Scientist: The target is YybR, a putative bacterial HTH-type transcriptional regulator: MKFELNSENVLRCLDMIGGKWKPAILAAIHHDANRFGAMRKAIPSITKQMLTQQLRELERDGLIDREIFPEIPPRVEYTLTKYGKTALPVVQAMQDWGEADLAKPDASAKDRDQFMLPL

The starting minibinder is: SSVEIPYSELTPSERSIILALLSLVSALYERIEERGSATPREEAALAKLAEAGYDFLKAVKEKKAQ

The two are predicted to dock like this:
């Protein structure tokens, strides 16, 4: 399928494939929301099942480490690996844009405009 | 720039990060094209995203060489 770029299609793709989860999870861990429950509070739209899957992939791919502390119940924390920290500038740039964009006074009909970009 | 990695060589997590980056860049270009010009904020955002993406891909390539 040919990739077509416009704002509505981009948002639809992000929703369909869940691509926004990994940057959001890395941001949460970086800002000390590094336990499962804290991540769910920081990303309220994510399901338990999706968060479990995303954390497993991030760990498998070497971006985060999981540490288990022997408490009752056991405390599990996630940290960014040295490699995982190389993604932080990308995540930070996304956050900086998102925060400023959300601060716009009129976020209604204008923000739903569709765009096409040639590749 | 000179950093190129085939999509098939990226891990699922690397793909997700790059896809999210490209999706945001594409959305910004669509806004700019509709308006006919970029704002200083949009120009700064595109520059920051491009630099961050380049640095991340460089780190990905370095990891694969190990």

Colleague: All structures and binding changes here are computed predictions, not laboratory measurements.

Scientist: The first round puts aspartate in place of the binder's Arg31, which touches target Trp97 and Phe115 and forms a salt bridge with Asp101. Is this variant predicted to bind less well?

Colleague: Yes, less well, so the start remains our working design. The variant's placement is uncertain, but a short, negative side chain probably repels target Asp101.

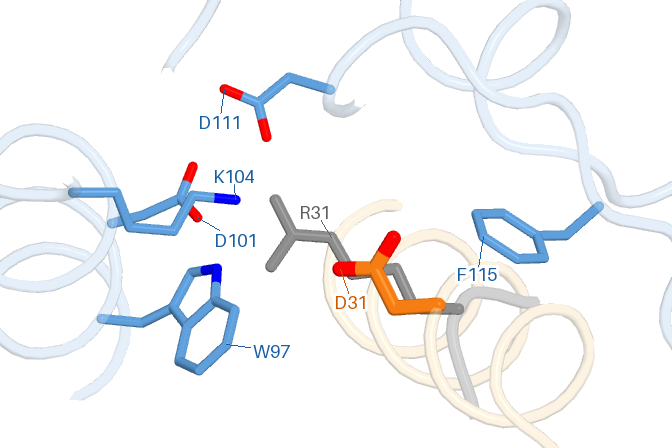
Aspartate in place of Arg31, with the old side chain gray, the new one orange, and target residues including Trp97, Asp101 and Phe115 blue. In every panel, a dashed line is a polar contact in that particular model; the text counts only contacts that most of the models share.

Scientist: Binder Glu14 rests against target Tyr83 and hydrogen-bonds to it. Would glutamine in its place tighten or loosen the predicted grip?

Colleague: Loosen it. No reliable arrangement emerges. Glutamine can still hydrogen-bond, so glutamate's charge may be what matters.

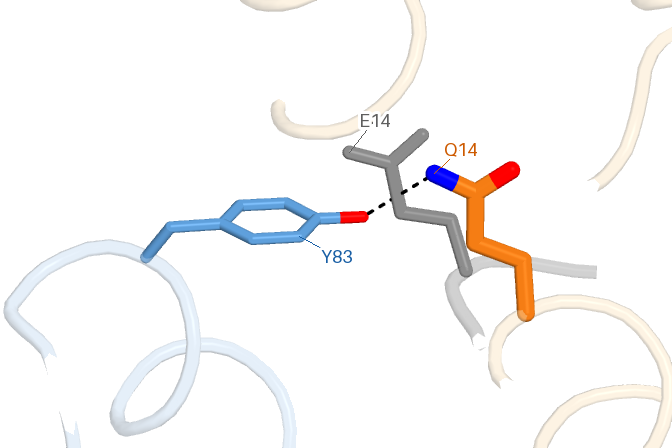
Glutamine in place of Glu14, beside target Tyr83.

Scientist: Next come histidine in place of Arg41 and leucine in place of Phe56. The arginine touches target Trp97 and hydrogen-bonds to Ala100's backbone; the phenylalanine meets target Thr86 and Ala87. Would the modelled hold be firmer?

Colleague: No, less firm, with uncertain geometry. Both replacements may fall short of their partners, but neither can be blamed alone.

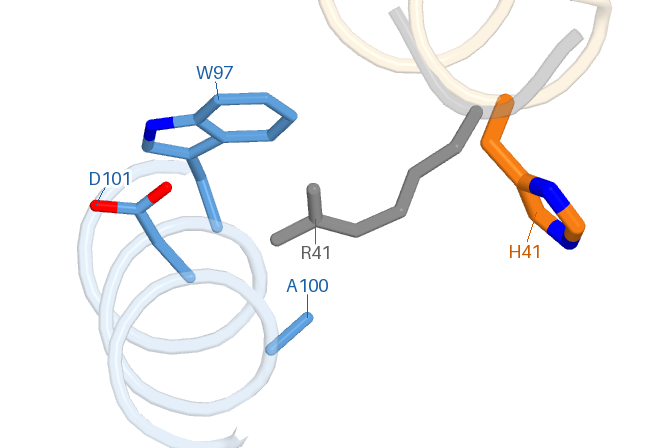
Histidine in place of Arg41, with target Trp97, Ala100 and Asp101.

Scientist: Can tryptophan in place of Leu28, which leans on target Trp97, out-bind the working design in the predictions?

Colleague: No, it ties, and leucine stays. The new ring's contacts are too uncertain to explain why.

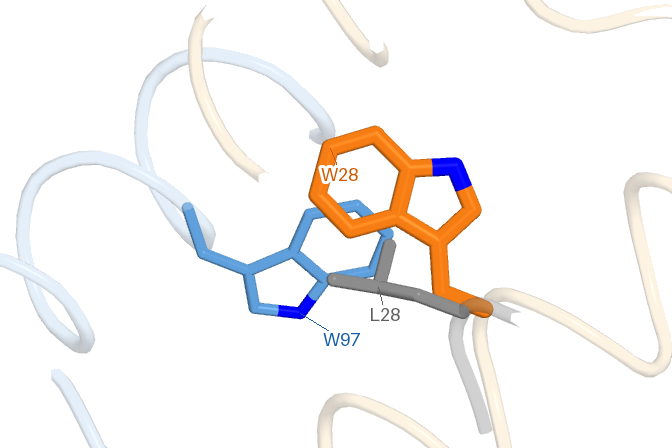
Tryptophan in place of Leu28, beside target Trp97.

Scientist: Take arginine in place of Leu21 and methionine in place of Ala52. Both originals touch target Val90, and the alanine also meets Pro89. Is predicted binding weaker?

Colleague: Yes, weaker, and the fit is unresolved. Charge on this nonpolar patch, crowding by methionine, or both could be responsible.

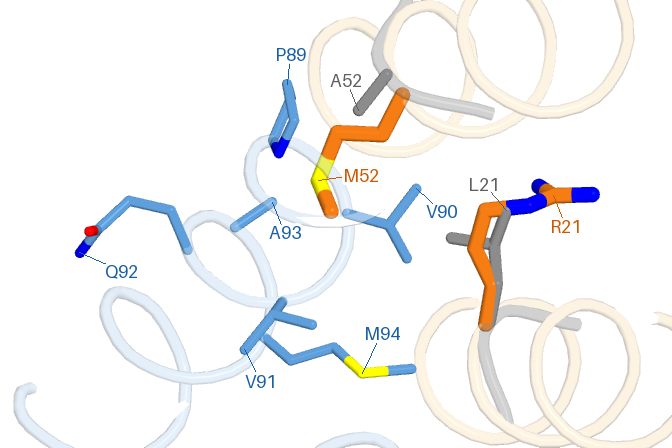
Arginine in place of Leu21 and methionine in place of Ala52, with target Pro89 through Met94.

Scientist: Would phenylalanine in place of Val60, which touches target Tyr83, tighten or loosen the computed grip?

Colleague: Loosen it. Without a dependable structure, I can only suggest that the ring is too bulky there.

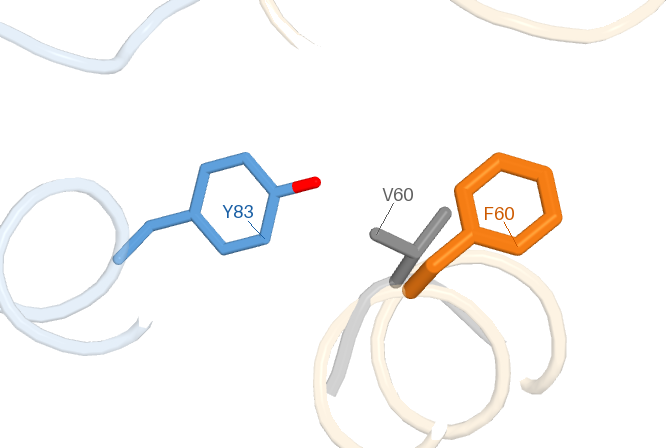
Phenylalanine in place of Val60, beside target Tyr83.

Scientist: With valine in place of Leu24, which lies against target Met94 and Trp97, would the binder be expected to hold more firmly?

Colleague: Yes, more firmly, and this becomes the working design. Valine keeps only the Met94 contact. The binder shifts, bringing its Leu49 onto target Met94, while its Arg41 loses the backbone hydrogen bond. A smaller side chain may let the helices settle better.

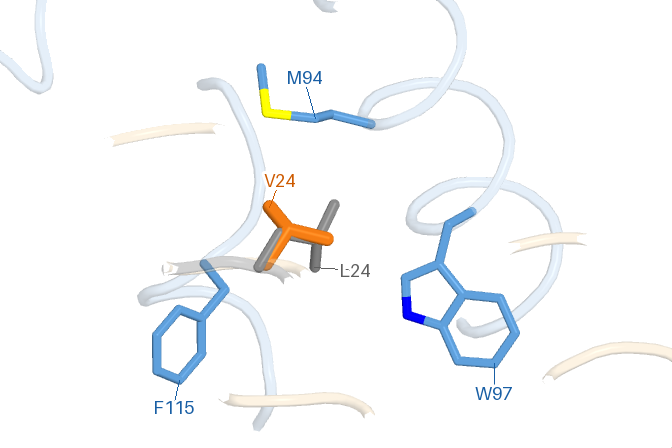
Valine in place of Leu24, with target Met94, Trp97 and Phe115.

Scientist: Binder Ser23 only grazes target Leu14. Can glutamate in its place beat the working design's predicted binding?

Colleague: No, it falls far short. Its position is unclear, but burying a charge beside leucine would likely be costly.

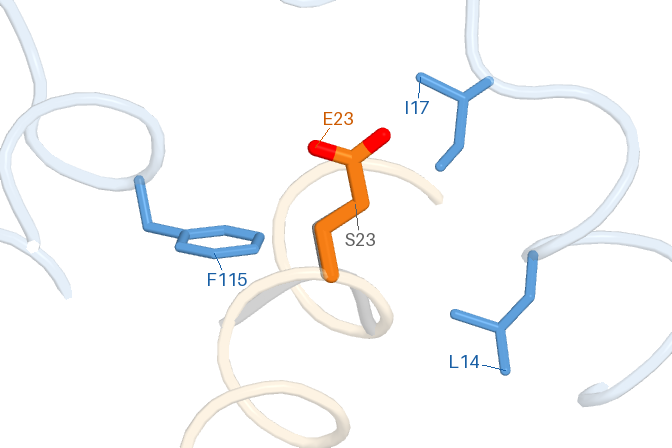
Glutamate in place of Ser23, with target Leu14, Ile17 and Phe115.

Scientist: Now glutamate in place of Ser13, with valine in place of Ala45. The serine touches target Lys22 and hydrogen-bonds to Asp61 and Glu57's backbone; the alanine meets target Trp97. Is this variant predicted to bind less well?

Colleague: Yes, far less well, with no trustworthy placement. Glutamate may repel those target acids, or valine may crowd the tryptophan; this round cannot separate them.

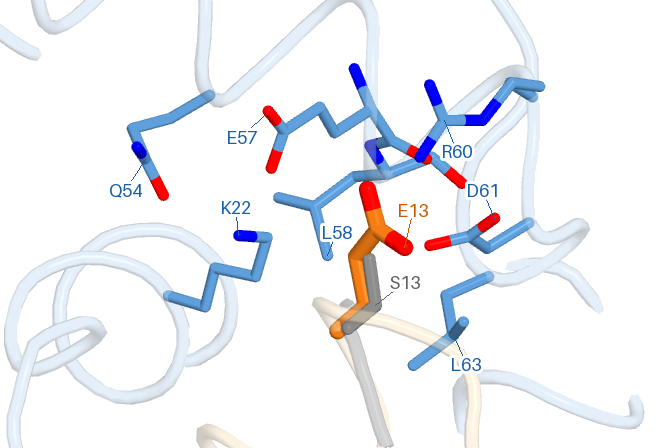
Glutamate in place of Ser13, with target residues including Lys22, Glu57 and Asp61.

Scientist: Would leucine in place of Glu51, which has no lasting target contact, tighten or loosen the modelled grip?

Colleague: Neither, likely, so glutamate stays. The binder shifts, but leucine finds no consistent partner either, which probably explains the tie.

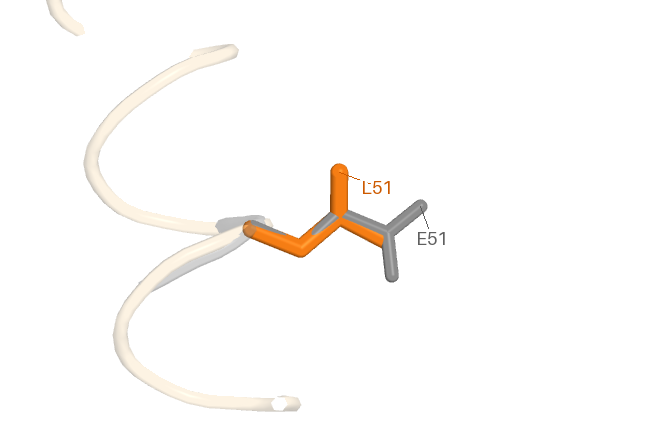
Leucine in place of Glu51, with no target residue near enough to draw.

Scientist: With lysine in place of Leu19, which touches target Cys13, would the predicted hold be firmer?

Colleague: No, far less firm. The complex is poorly defined, but this largely nonpolar patch probably cannot compensate a charge for losing its surrounding water.

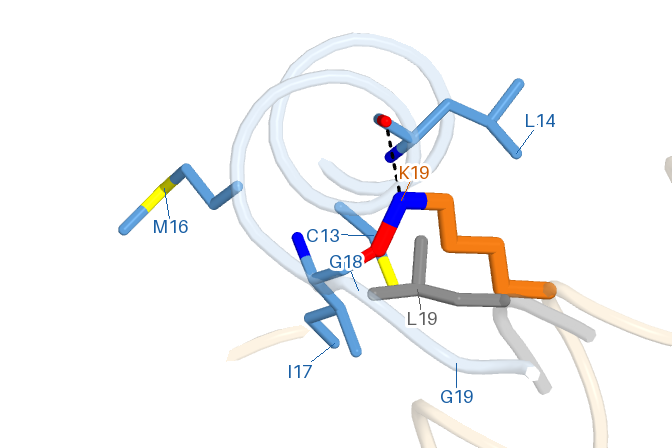
Lysine in place of Leu19, near target Cys13, Leu14 and Ile17.

Scientist: Can serine in place of that same Leu19, against target Cys13, out-bind the working design computationally?

Colleague: No, it ties, and leucine stays. The binder moves, and serine just brushes target Cys13 and Leu14. Since losing leucine is tolerated here, lysine's problem was probably its charge or length.

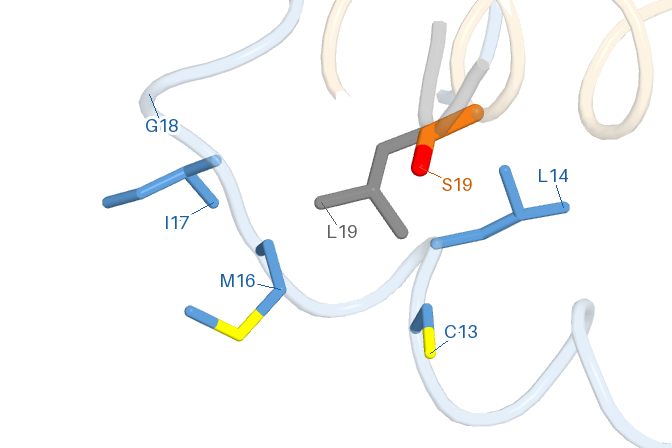
Serine in place of Leu19, near target Cys13, Leu14 and Ile17.

Scientist: Consider tyrosine in place of Ser1, which has no regular partner, and leucine in place of Ser13, which hydrogen-bonds to target Glu57 and Asp61. Is predicted binding weaker?

Colleague: Yes, far weaker, and the arrangement is uncertain. Leucine lacks serine's hydrogen-bonding hydroxyl. Losing that group could explain both rounds that replace Ser13, although each includes another substitution.

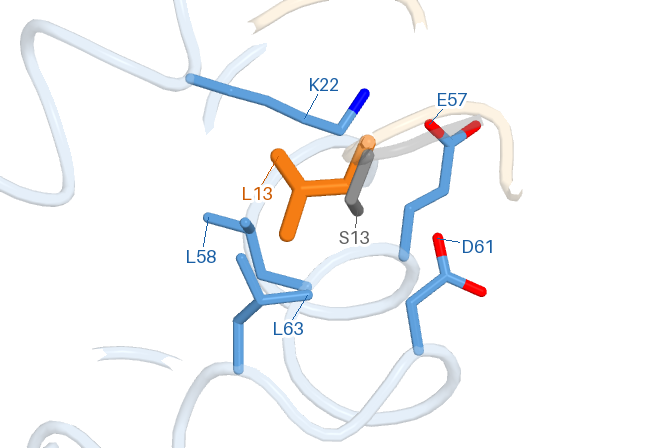
Leucine in place of Ser13, near target Lys22, Glu57 and Asp61.

Scientist: Would valine in place of Leu22, which sits against target Val10, tighten or loosen the expected grip?

Colleague: Loosen it. Valine makes no lasting contact, the binder shifts, and its Lys48 leaves target Ala93. This position seems to need leucine's reach.

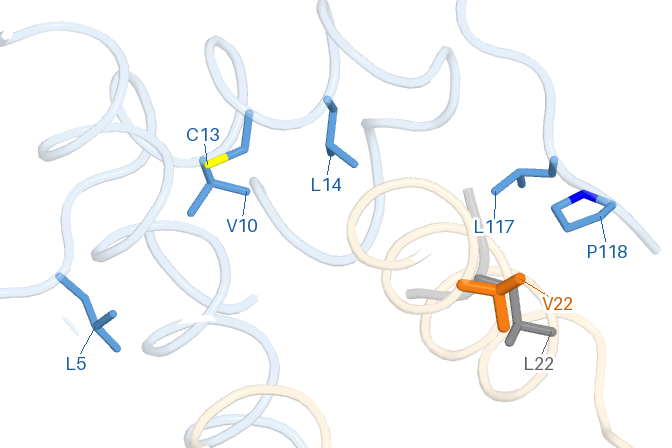
Valine in place of Leu22, with target residues including Leu5, Val10 and Cys13.

Scientist: Next are serine in place of Ala20, which touches target Pro23 and Met94, and methionine in place of Ala27, which lacks a consistent partner. Would the modelled hold be firmer?

Colleague: Yes, far firmer, and both enter the working design. Serine keeps only the Met94 contact, while methionine reaches target Ser7 and Phe115. The binder resettles, its Ser26 touching target Ser7 and its Glu30 hydrogen-bonding to that residue. Methionine may extend the interface, but neither substitution is assessed alone.

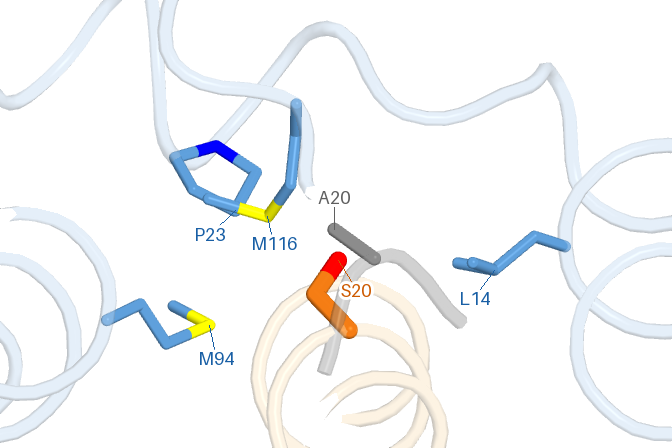
Serine in place of Ala20, near target Leu14, Pro23 and Met94.

Scientist: Can valine in place of Leu28, still against target Trp97, out-bind this working design in the predictions?

Colleague: No, it ties, so leucine stays. Valine keeps that contact. Binder Val24 and Arg31 also meet the tryptophan as Arg41 leaves it, and binder Val60 regains target Tyr83. These changes apparently bring no net benefit.

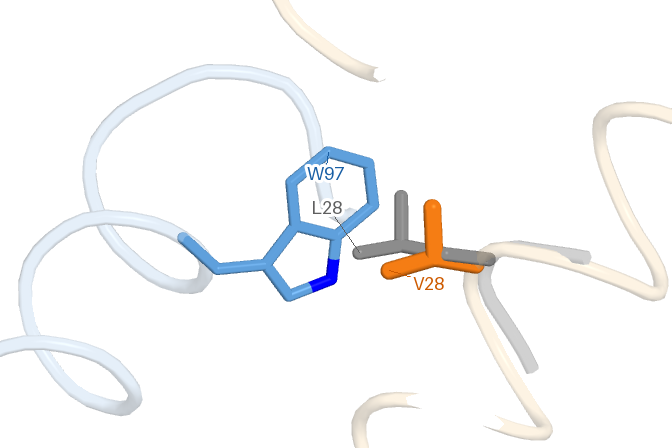
Valine in place of Leu28, beside target Trp97.

Scientist: Is the variant with methionine in place of Arg15, which only skims target Ile17, predicted to bind less well?

Colleague: No, it is predicted to bind better, and becomes the working design. Methionine nestles against that isoleucine, plausibly a better nonpolar match. Binder Ser1 and Val3 also gain backbone hydrogen bonds with target Leu5 and Phe3, respectively, and Val3 touches that leucine. The local contact doesn't explain these distant gains.

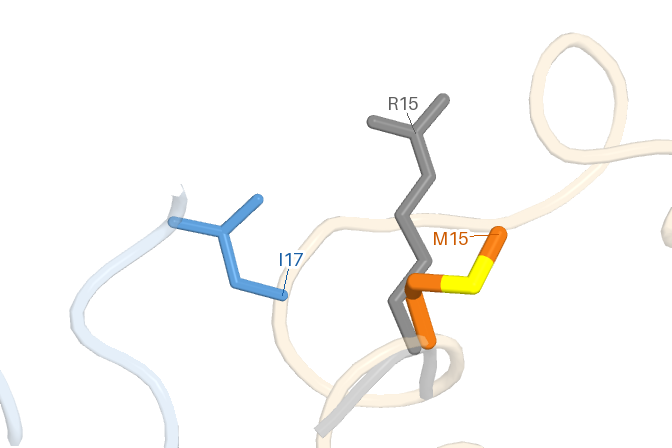
Methionine in place of Arg15, beside target Ile17.

Scientist: Binder Leu19 now touches target Phe3, Val10, Cys13, Leu14 and Ile17. Would lysine in its place tighten or loosen the predicted grip in this setting?

Colleague: Loosen it greatly, so leucine stays. Lysine touches target Leu14 and Ile17 and hydrogen-bonds to their backbones, and binder Tyr7 meets target Cys13. But binder Ser1 and Ile5 lose their backbone pairing, and Val3 leaves target Leu5. The new bonds probably cannot repay those losses and the burial of a charge.

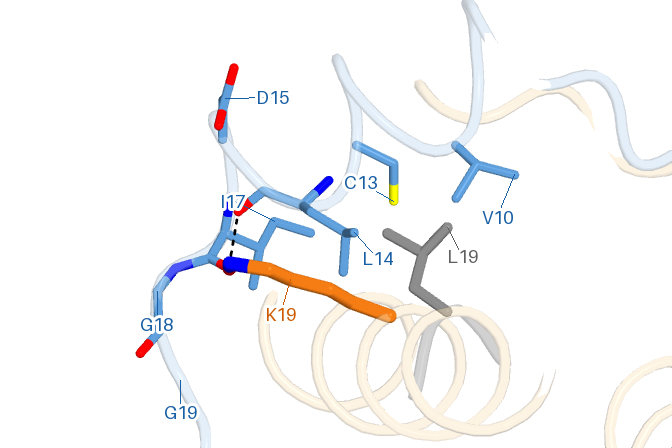
Lysine in place of Leu19, near target Val10, Cys13, Leu14 and Ile17.

Scientist: Which design ranks best overall?

Colleague: The one with methionine in place of Arg15 and Ala27, serine in place of Ala20, and valine in place of Leu24. It has a confidently modelled interface and far better predicted binding than the start: SSVEIPYSELTPSEMSIILSLLSVVSMLYERIEERGSATPREEAALAKLAEAGYDFLKAVKEKKAQ

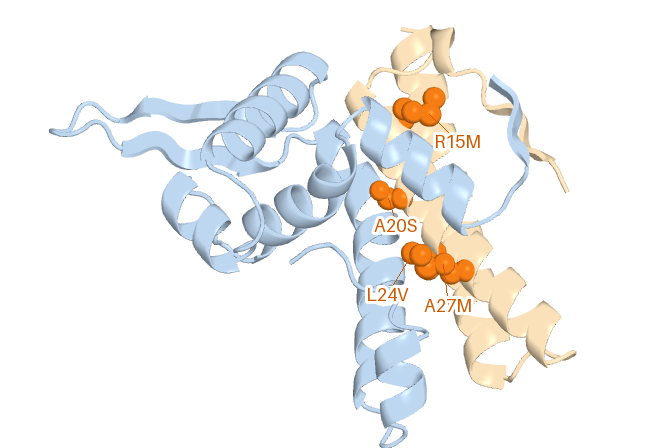
The final complex, with the target pale blue, the binder pale orange, and side chains that differ from the start as orange spheres.

Scientist: What does this target want from a binder?

Colleague: The predictions favor well-sized nonpolar side chains along the binder's first helix. Met15, Leu19 and Leu22 cover the target patch around Val10 and Ile17, while Leu21 and compact Val24 meet target Val90 and Met94. Long Met27, reaching target Phe115, is favored together with small Ser20. On the second helix, Ala45, Leu49, Ala52 and Phe56 line the target from Thr86 to Trp97.

Polar contacts border this core: binder Ser13 with target Asp61, binder Glu14 with target Tyr83, and binder Arg31 with target Asp101. The two chains' N-terminal strands also pair through their backbones.

The predictions favor avoiding lysine at binder position 19, glutamate at 23, charge reversal at 31, charge removal at 14, a shorter side chain at 22 and a bulky ring at 60. Ser13 is probably best kept, while positions 28 and 51 tolerate the substitutions tried without gaining from them.